Designing a nanobody against RecX

How can a binder grip a surface where oily side chains sit beside amides and charges? It has to cover the hydrophobic groups while finding partners for any polar atoms it takes away from water. A site of helices and loops on the regulatory protein RecX from Spirochaetales poses this problem to a 118-residue nanobody.

Target sequence: MYSGEPAGSSTTMTVTSVKPGADADLLKIGLSDGSLFFIRLSYLPQTIKGRVSLYISHSSCSNLDLTDEDYRSLSFASECVRVERKALQLINRAEQTRLGLMQKLLHKQYSEQTVKIVLDRLEALLFVDDKRFAKAWIQSRLRHSGSKSASQLVYGLLKRGVDSRIATVLVRELYPPELEKKAIQQFIEKKHLLLDHLTPFELKQILLKAQFSKRAILLYLEDR

Starting nanobody: QVQLVESGGGLVQAGGSLRLSCAASRSLLIYNKVGWYRQAPGKQRELVADIDSDGSANYADSVKGRFTIARDNAKNTAYLQMNSLKPEDTAVYYCNARQPLASDLNLWGQGTQVTVSS

Predicted complex (target, then binder):
């Protein structure tokens, strides 16, 4: 009688090296199959984080053996580092909102779960800050475009994921009616409006339809 | 794009003090290492001091005890306080900011001249 027992195939994945990375939280982890993970301790669950920390500190006498769940945790943390690297490159090019950065990272097909964890970290570090983005965005628009109403600036910020209260307050602070009235002049020039052929009432209606604030319109008309 | 602008350089008598500032056009928070290098005519650029995001500072032996680096993340500015200046401190001082996780994130300022007369 032949025994049909299959030979056991058990591959225990073991940590074989842990080397410091570019900063204190970043590690290069070598595994028994020759693969490498670049991870942060902060991206690991507490159970495996503690074991990794002990391995580093005291050169534990025993190998660090990984369950399948441990391996998945390392793989997840490794994706978080890749997401973080990409996020930093995007932030370096320009300020980002959380929403805008999330959309760009999801478009690169990173998992939603890793992206959310990385963005939570980057917000906590103030690397991403919607208010800072909004301020920079308003200032850039004012330097490079001169015919937009305050309402159009607020709408632009809302589209980019900035909270409506923040957007409204910042536009009021950085683009008060005294500055907005200058945009009215550029709007008139851009639209080729012939002021000699418009009553003040007709001009006011055109400017209201273009969403200029009542106060900026009043200030503009008073200067004429 | 992030730009670094140095200020505070100039001519000073030996034994005097200067405070260099490095202002960033946007947040310096993403740059783990922010620091100062200097280059005298005909010499290679050398590290003077740097400071990590955790506040750990590192100094060249030639300036240790005389120079202090600080970083103010709220103002997007790094400072180098230079005391007990010597003629050998004369150089162009460059601000540098880098993020090692993303190697293409390595920024330099245009430099500011420091001249120490005897």

All structures and binding effects here come from computational prediction, not laboratory measurement. Residues are numbered sequentially along each chain, not by an antibody scheme. Each variant is made from the current lead, the best design so far, and compared with it.

Binder Leu29, in the CDR1 loop, rests against target Leu126 and Phe127. Would L29S make binding worse or better?

Prediction: Far worse. No reliable pose emerges. Serine is probably too small and polar to cover this hydrophobic pair.

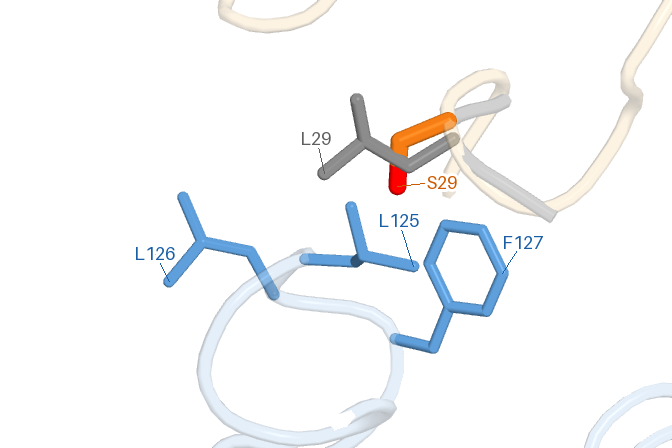
L29S, with the old side chain gray, the new one orange, and target Leu125, Leu126 and Phe127 blue. Here and below, any dashes link polar atoms that lie close in one sampled model; the description keeps to bonds found in a majority of the models.

Binder Leu101, in CDR3, touches target Glu84, Arg85 and Leu88, and its backbone hydrogen-bonds to Arg85. Should L101H bind worse than the current lead?

Prediction: Yes, much worse. The binder cannot be placed with confidence. Histidine's polar ring may suit the hydrocarbon parts of those side chains less well than leucine does.

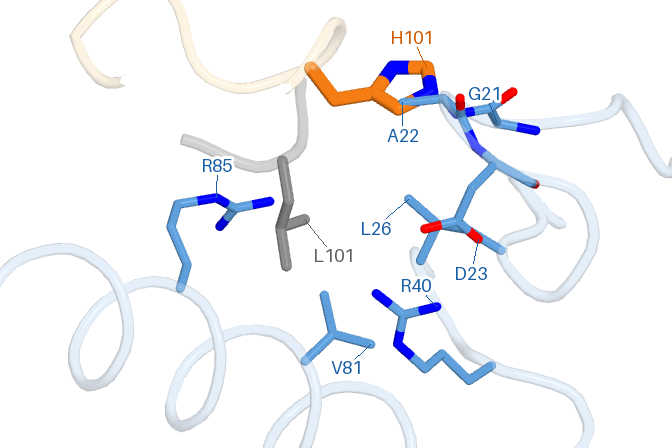
L101H laid onto the earlier pose, near target Ala22, Val81 and Arg85.

L101W puts a large aromatic side chain at that same position. Is it affinity-enhancing, affinity-reducing or neutral?

Prediction: Strongly affinity-reducing. Again the pose is uncertain. Tryptophan is largely hydrophobic, so size and shape seem to matter too.

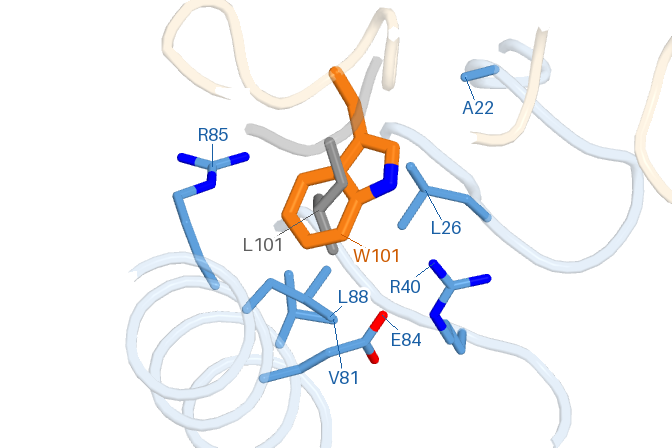
L101W near target Glu84, Arg85 and Leu88.

Next door, binder Pro100 lies against target Ala22. Would P100S weaken or strengthen binding?

Prediction: Strengthen it, and this variant becomes the current lead. Serine keeps the Ala22 contact, while binder Leu101 gains one with target Val81. Removing proline's rigid ring may let the loop settle closer.

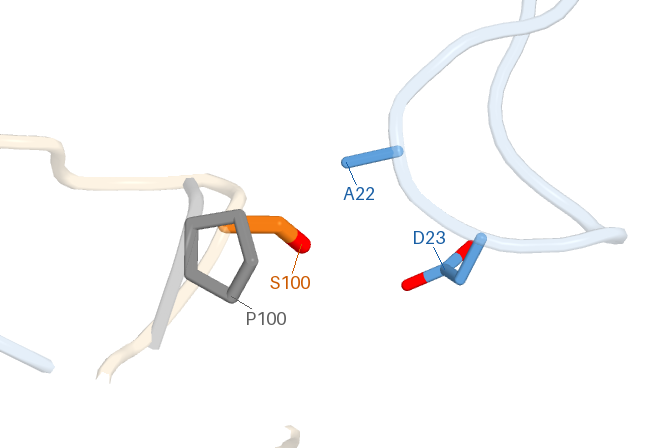
P100S beside target Ala22 and Asp23.

In CDR1, binder Ile30 nestles among target Leu88, Ile91, Asn92 and Phe127. Should I30D bind worse than the current lead?

Prediction: Yes, far worse. There is no dependable pose, plausibly because burying a carboxylate among mostly oily neighbours strips away its water with little in return.

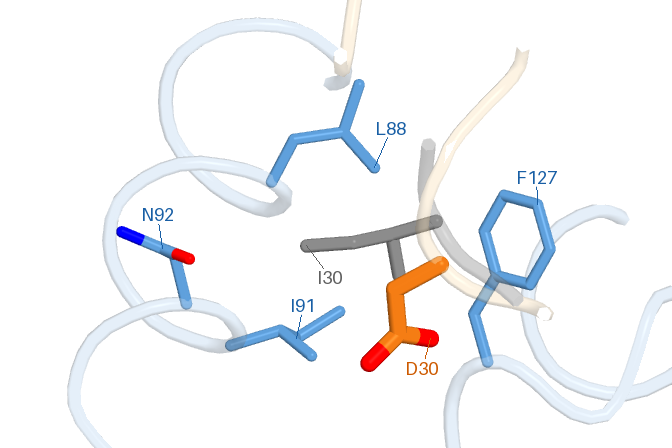
I30D laid onto the earlier pose, with target Leu88, Ile91, Asn92 and Phe127.

S100G removes the side chain of binder Ser100, which touches target Ala22. Does it raise affinity, lower it or leave it alone?

Prediction: It lowers affinity sharply. Glycine hardly reaches Ala22, and binder Leu101 loses a contact with target Leu26. If serine offers useful freedom, glycine may offer too much, along with less surface for packing.

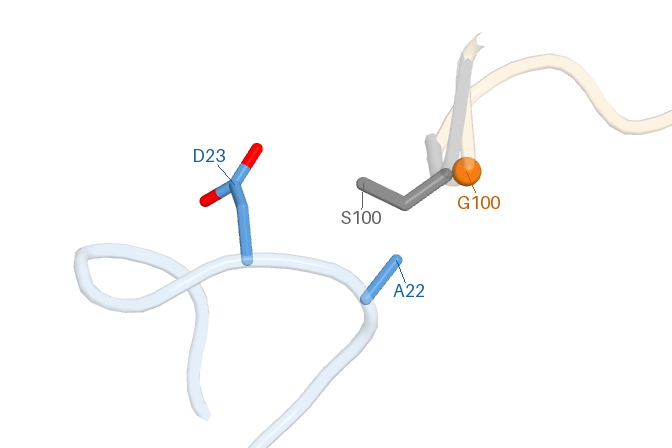
S100G beside target Ala22 and Asp23.

Binder Leu101 now contacts target Leu26, Val81, Glu84, Arg85 and Leu88, keeping its backbone bond to Arg85. Would L101P make binding worse or better?

Prediction: Much worse. No convincing pose is found. Proline probably cannot fill leucine's space, and its ring restricts the backbone and removes the amide hydrogen.

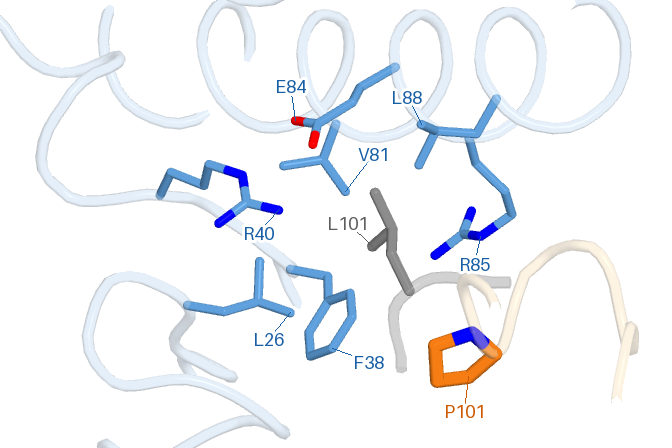
L101P laid onto the earlier pose, near target Leu26, Val81, Arg85 and Leu88.

I30V trims one carbon from binder Ile30, which sits among target Leu88, Ile91, Asn92 and Phe127. Should this variant bind less well than the current lead?

Prediction: Yes, worse, though the loss is milder than with aspartate. Valine retains only Phe127, and binder Leu101 loses target Leu26. Hydrophobicity apparently needs to come with enough reach.

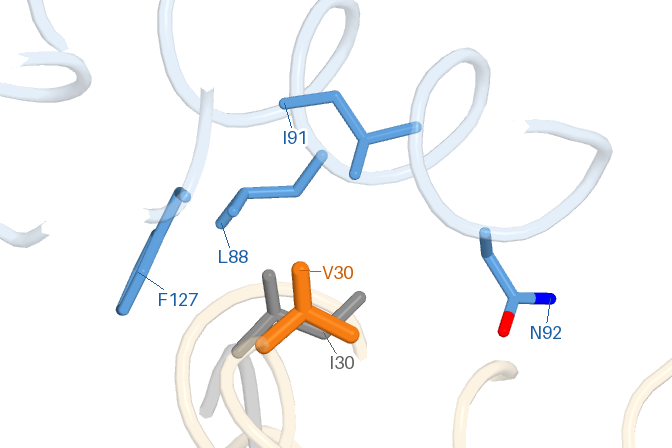
I30V with target Leu88, Ile91, Asn92 and Phe127.

Binder Gln99, in CDR3, leans on target Leu88. Is Q99N, which shortens the side chain but keeps its amide, affinity-enhancing, affinity-reducing or neutral?

Prediction: Affinity-enhancing, so it joins P100S in the current lead. Asn99 only grazes Leu88, but binder Ala102 now packs there. The shorter amide may make room for a nonpolar partner better suited to leucine.

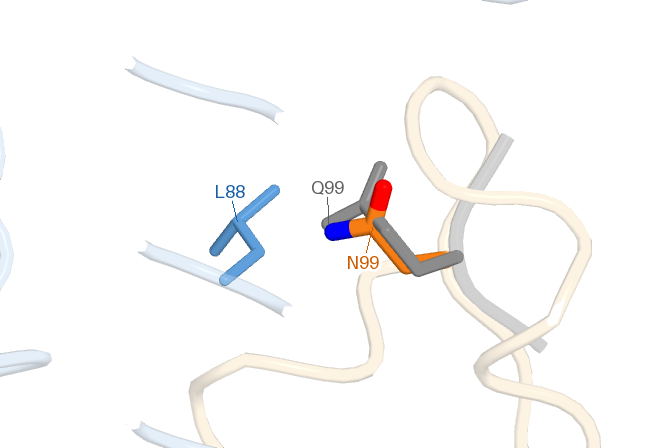
Q99N beside target Leu88.

L29M puts a flexible, unbranched side chain where binder Leu29 meets target Leu126 and Phe127. Would binding suffer or improve?

Prediction: It suffers greatly. Methionine keeps both contacts, so local packing does not explain the result. Elsewhere, binder Arg26 loses a salt bridge to target Glu95, binder Leu101 its backbone bond to target Arg85, and binder Asp104 its packing against target Gln89. The change may disturb how both loops sit.

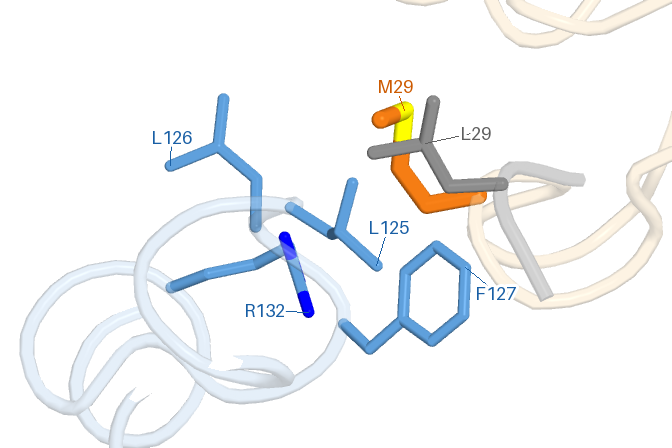
L29M near target Leu126, Phe127 and Arg132.

In CDR3, binder Asp104 touches target Gln89 and hydrogen-bonds to it. Should D104A bind worse than the current lead?

Prediction: No, better, and the change is carried forward. The pose shifts, with Ala104 meeting target Leu88 and bonding through its backbone to Asn92. Binder Gln3, in the framework, gains a hydrogen bond to the backbone of that asparagine, and binder Leu105 reaches target Ile91 and Phe127. Meanwhile, binder Leu29 leaves target Leu126 and Phe127, and binder Ile30 leaves Leu88. Shedding the charge probably lets CDR3 cover hydrophobic surface previously held by CDR1.

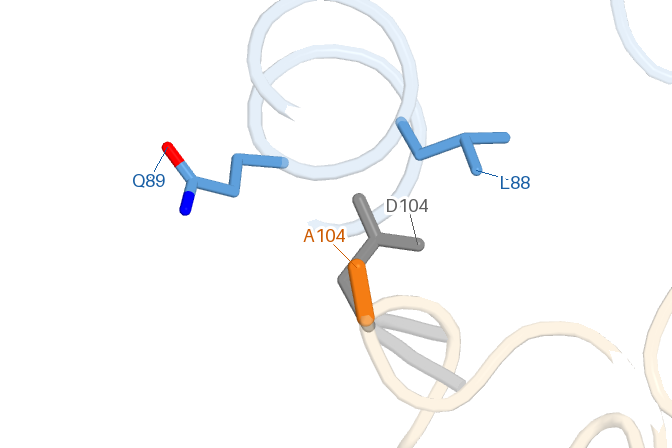
D104A near target Leu88 and Gln89, with the old binder laid onto the new pose.

Binder Asn106, in CDR3, hydrogen-bonds through its backbone to target Asn92. Does N106Q enhance, reduce or preserve affinity?

Prediction: It roughly preserves it, and the current lead stays. The backbone bond survives. Binder Ala102 gains contact with target Phe127, and binder Ser103 forms hydrogen bonds to target Asp23, but these additions bring no clear predicted benefit.

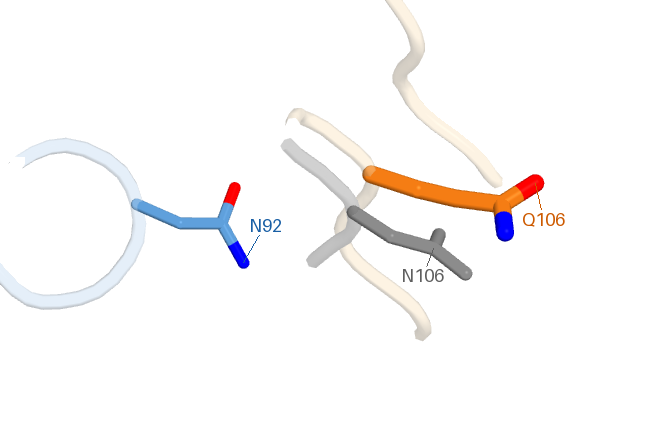
N106Q beside target Asn92.

Binder Tyr31, in CDR1, also hydrogen-bonds to target Asn92. Would Y31D make binding worse or better?

Prediction: Far worse. The binder has no well-defined placement. Aspartate may be too short to make tyrosine's bond, and it brings a charge in place of an aromatic ring.

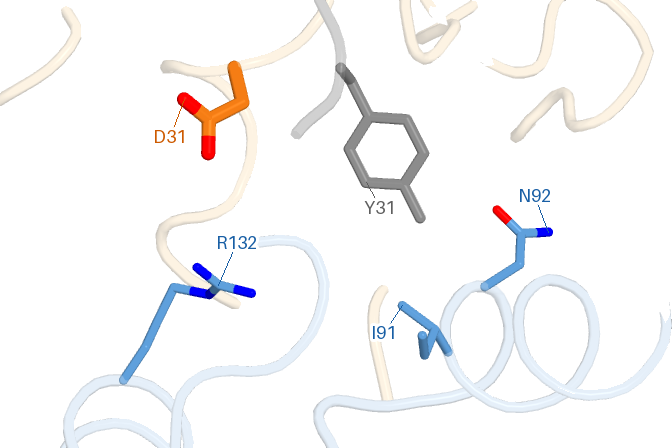
Y31D laid onto the earlier pose, near target Ile91, Asn92 and Arg132.

N106S shrinks binder Asn106, whose backbone holds target Asn92. Should this variant bind worse than the current lead?

Prediction: No, about the same, and it is not adopted. Serine makes the same backbone bond as asparagine and glutamine, suggesting that the side chain contributes little.

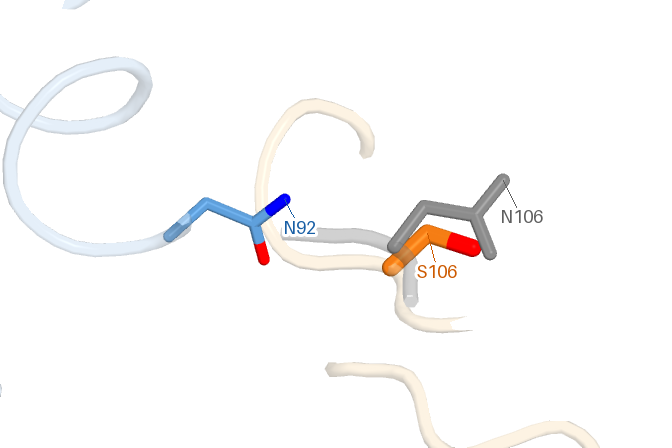
N106S beside target Asn92.

Binder Arg26, in CDR1, hydrogen-bonds to the backbone of target Ile91 and Asn92, lies against Ala94 and Glu95, and forms a salt bridge with Glu95. Is R26K affinity-enhancing, affinity-reducing or neutral?

Prediction: Strongly affinity-reducing. The binder takes a different pose, in which lysine finds no lasting partner. Charge alone seems insufficient, perhaps because arginine's flat guanidinium group can donate hydrogen bonds across a wider span.

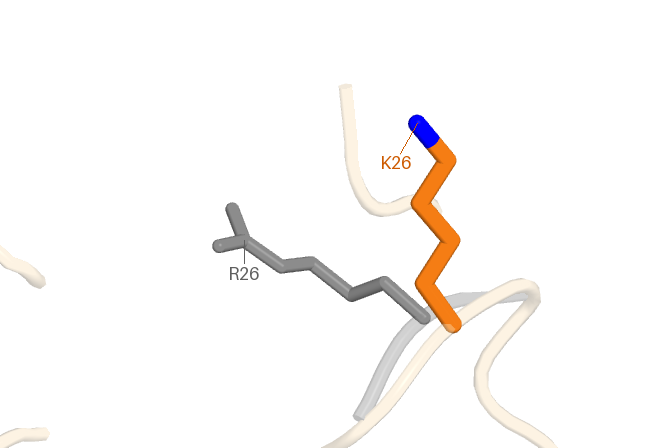
R26K, with the old binder laid onto the new pose and no target residue near enough to draw.

In the current lead's shifted pose, binder Leu101 only brushes target Ala22 and Asp23. Would L101K weaken or strengthen binding?

Prediction: Neither, so the current lead stands. Lysine contacts Asp23, while binder Leu105 loses target Ile91. Position 101 has left its earlier packing site, which probably explains why it tolerates this change.

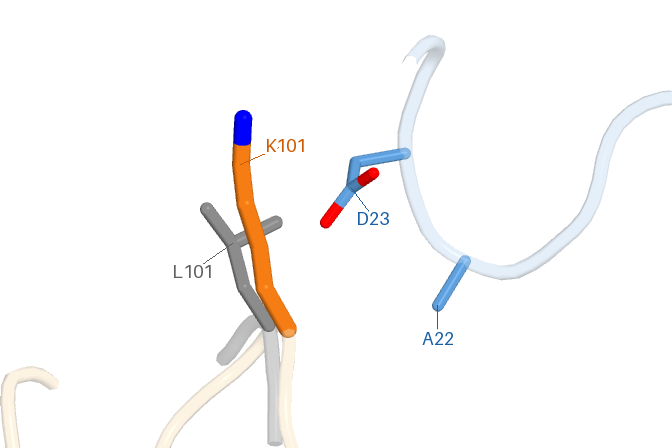
L101K beside target Ala22 and Asp23.

The best design overall carries Q99N, P100S and D104A. It is predicted to bind far better than the starting nanobody, with a confidently modelled interface.

Final nanobody: QVQLVESGGGLVQAGGSLRLSCAASRSLLIYNKVGWYRQAPGKQRELVADIDSDGSANYADSVKGRFTIARDNAKNTAYLQMNSLKPEDTAVYYCNARNSLASALNLWGQGTQVTVSS

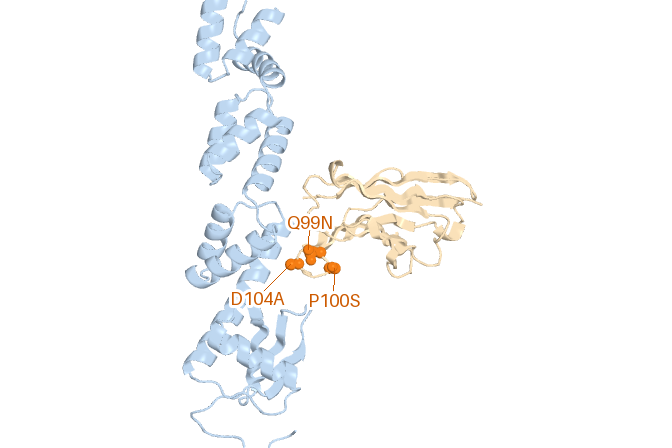
The final complex, with the target pale blue, the binder pale orange, and side chains that differ from the start as orange spheres.

The predictions favor a binder that surrounds target Asn92 with hydrogen bonds and covers neighbouring Leu88, Ile91 and Phe127 with nonpolar side chains. On the binder, the polar work falls to Arg26, which also pairs with target Glu95, along with Tyr31, Gln3 and the backbones of residues 104 and 106. Binder Ile30, Ala104 and Leu105 supply the hydrophobic cover, and Ser27 rests against target Arg132. The roles of Gln3, Ser27 and Leu105 are inferred from contacts alone, since no variant changes them.

In the binder's CDR1, the predictions favor arginine at 26 and tyrosine at 31, plus leucine at 29 and isoleucine at 30, although these last two are varied only in the earlier pose. In CDR3, they favor a short amide at 99, serine over proline or glycine at 100, and a small uncharged residue at 104. Position 106 accepts other neutral polar side chains, while 101 prefers leucine when packed against the target and accepts lysine once it moves away. The predictions discourage aspartate at 30, 31 or 104, and they warn against assuming that conservative changes such as R26K, L29M and I30V are harmless.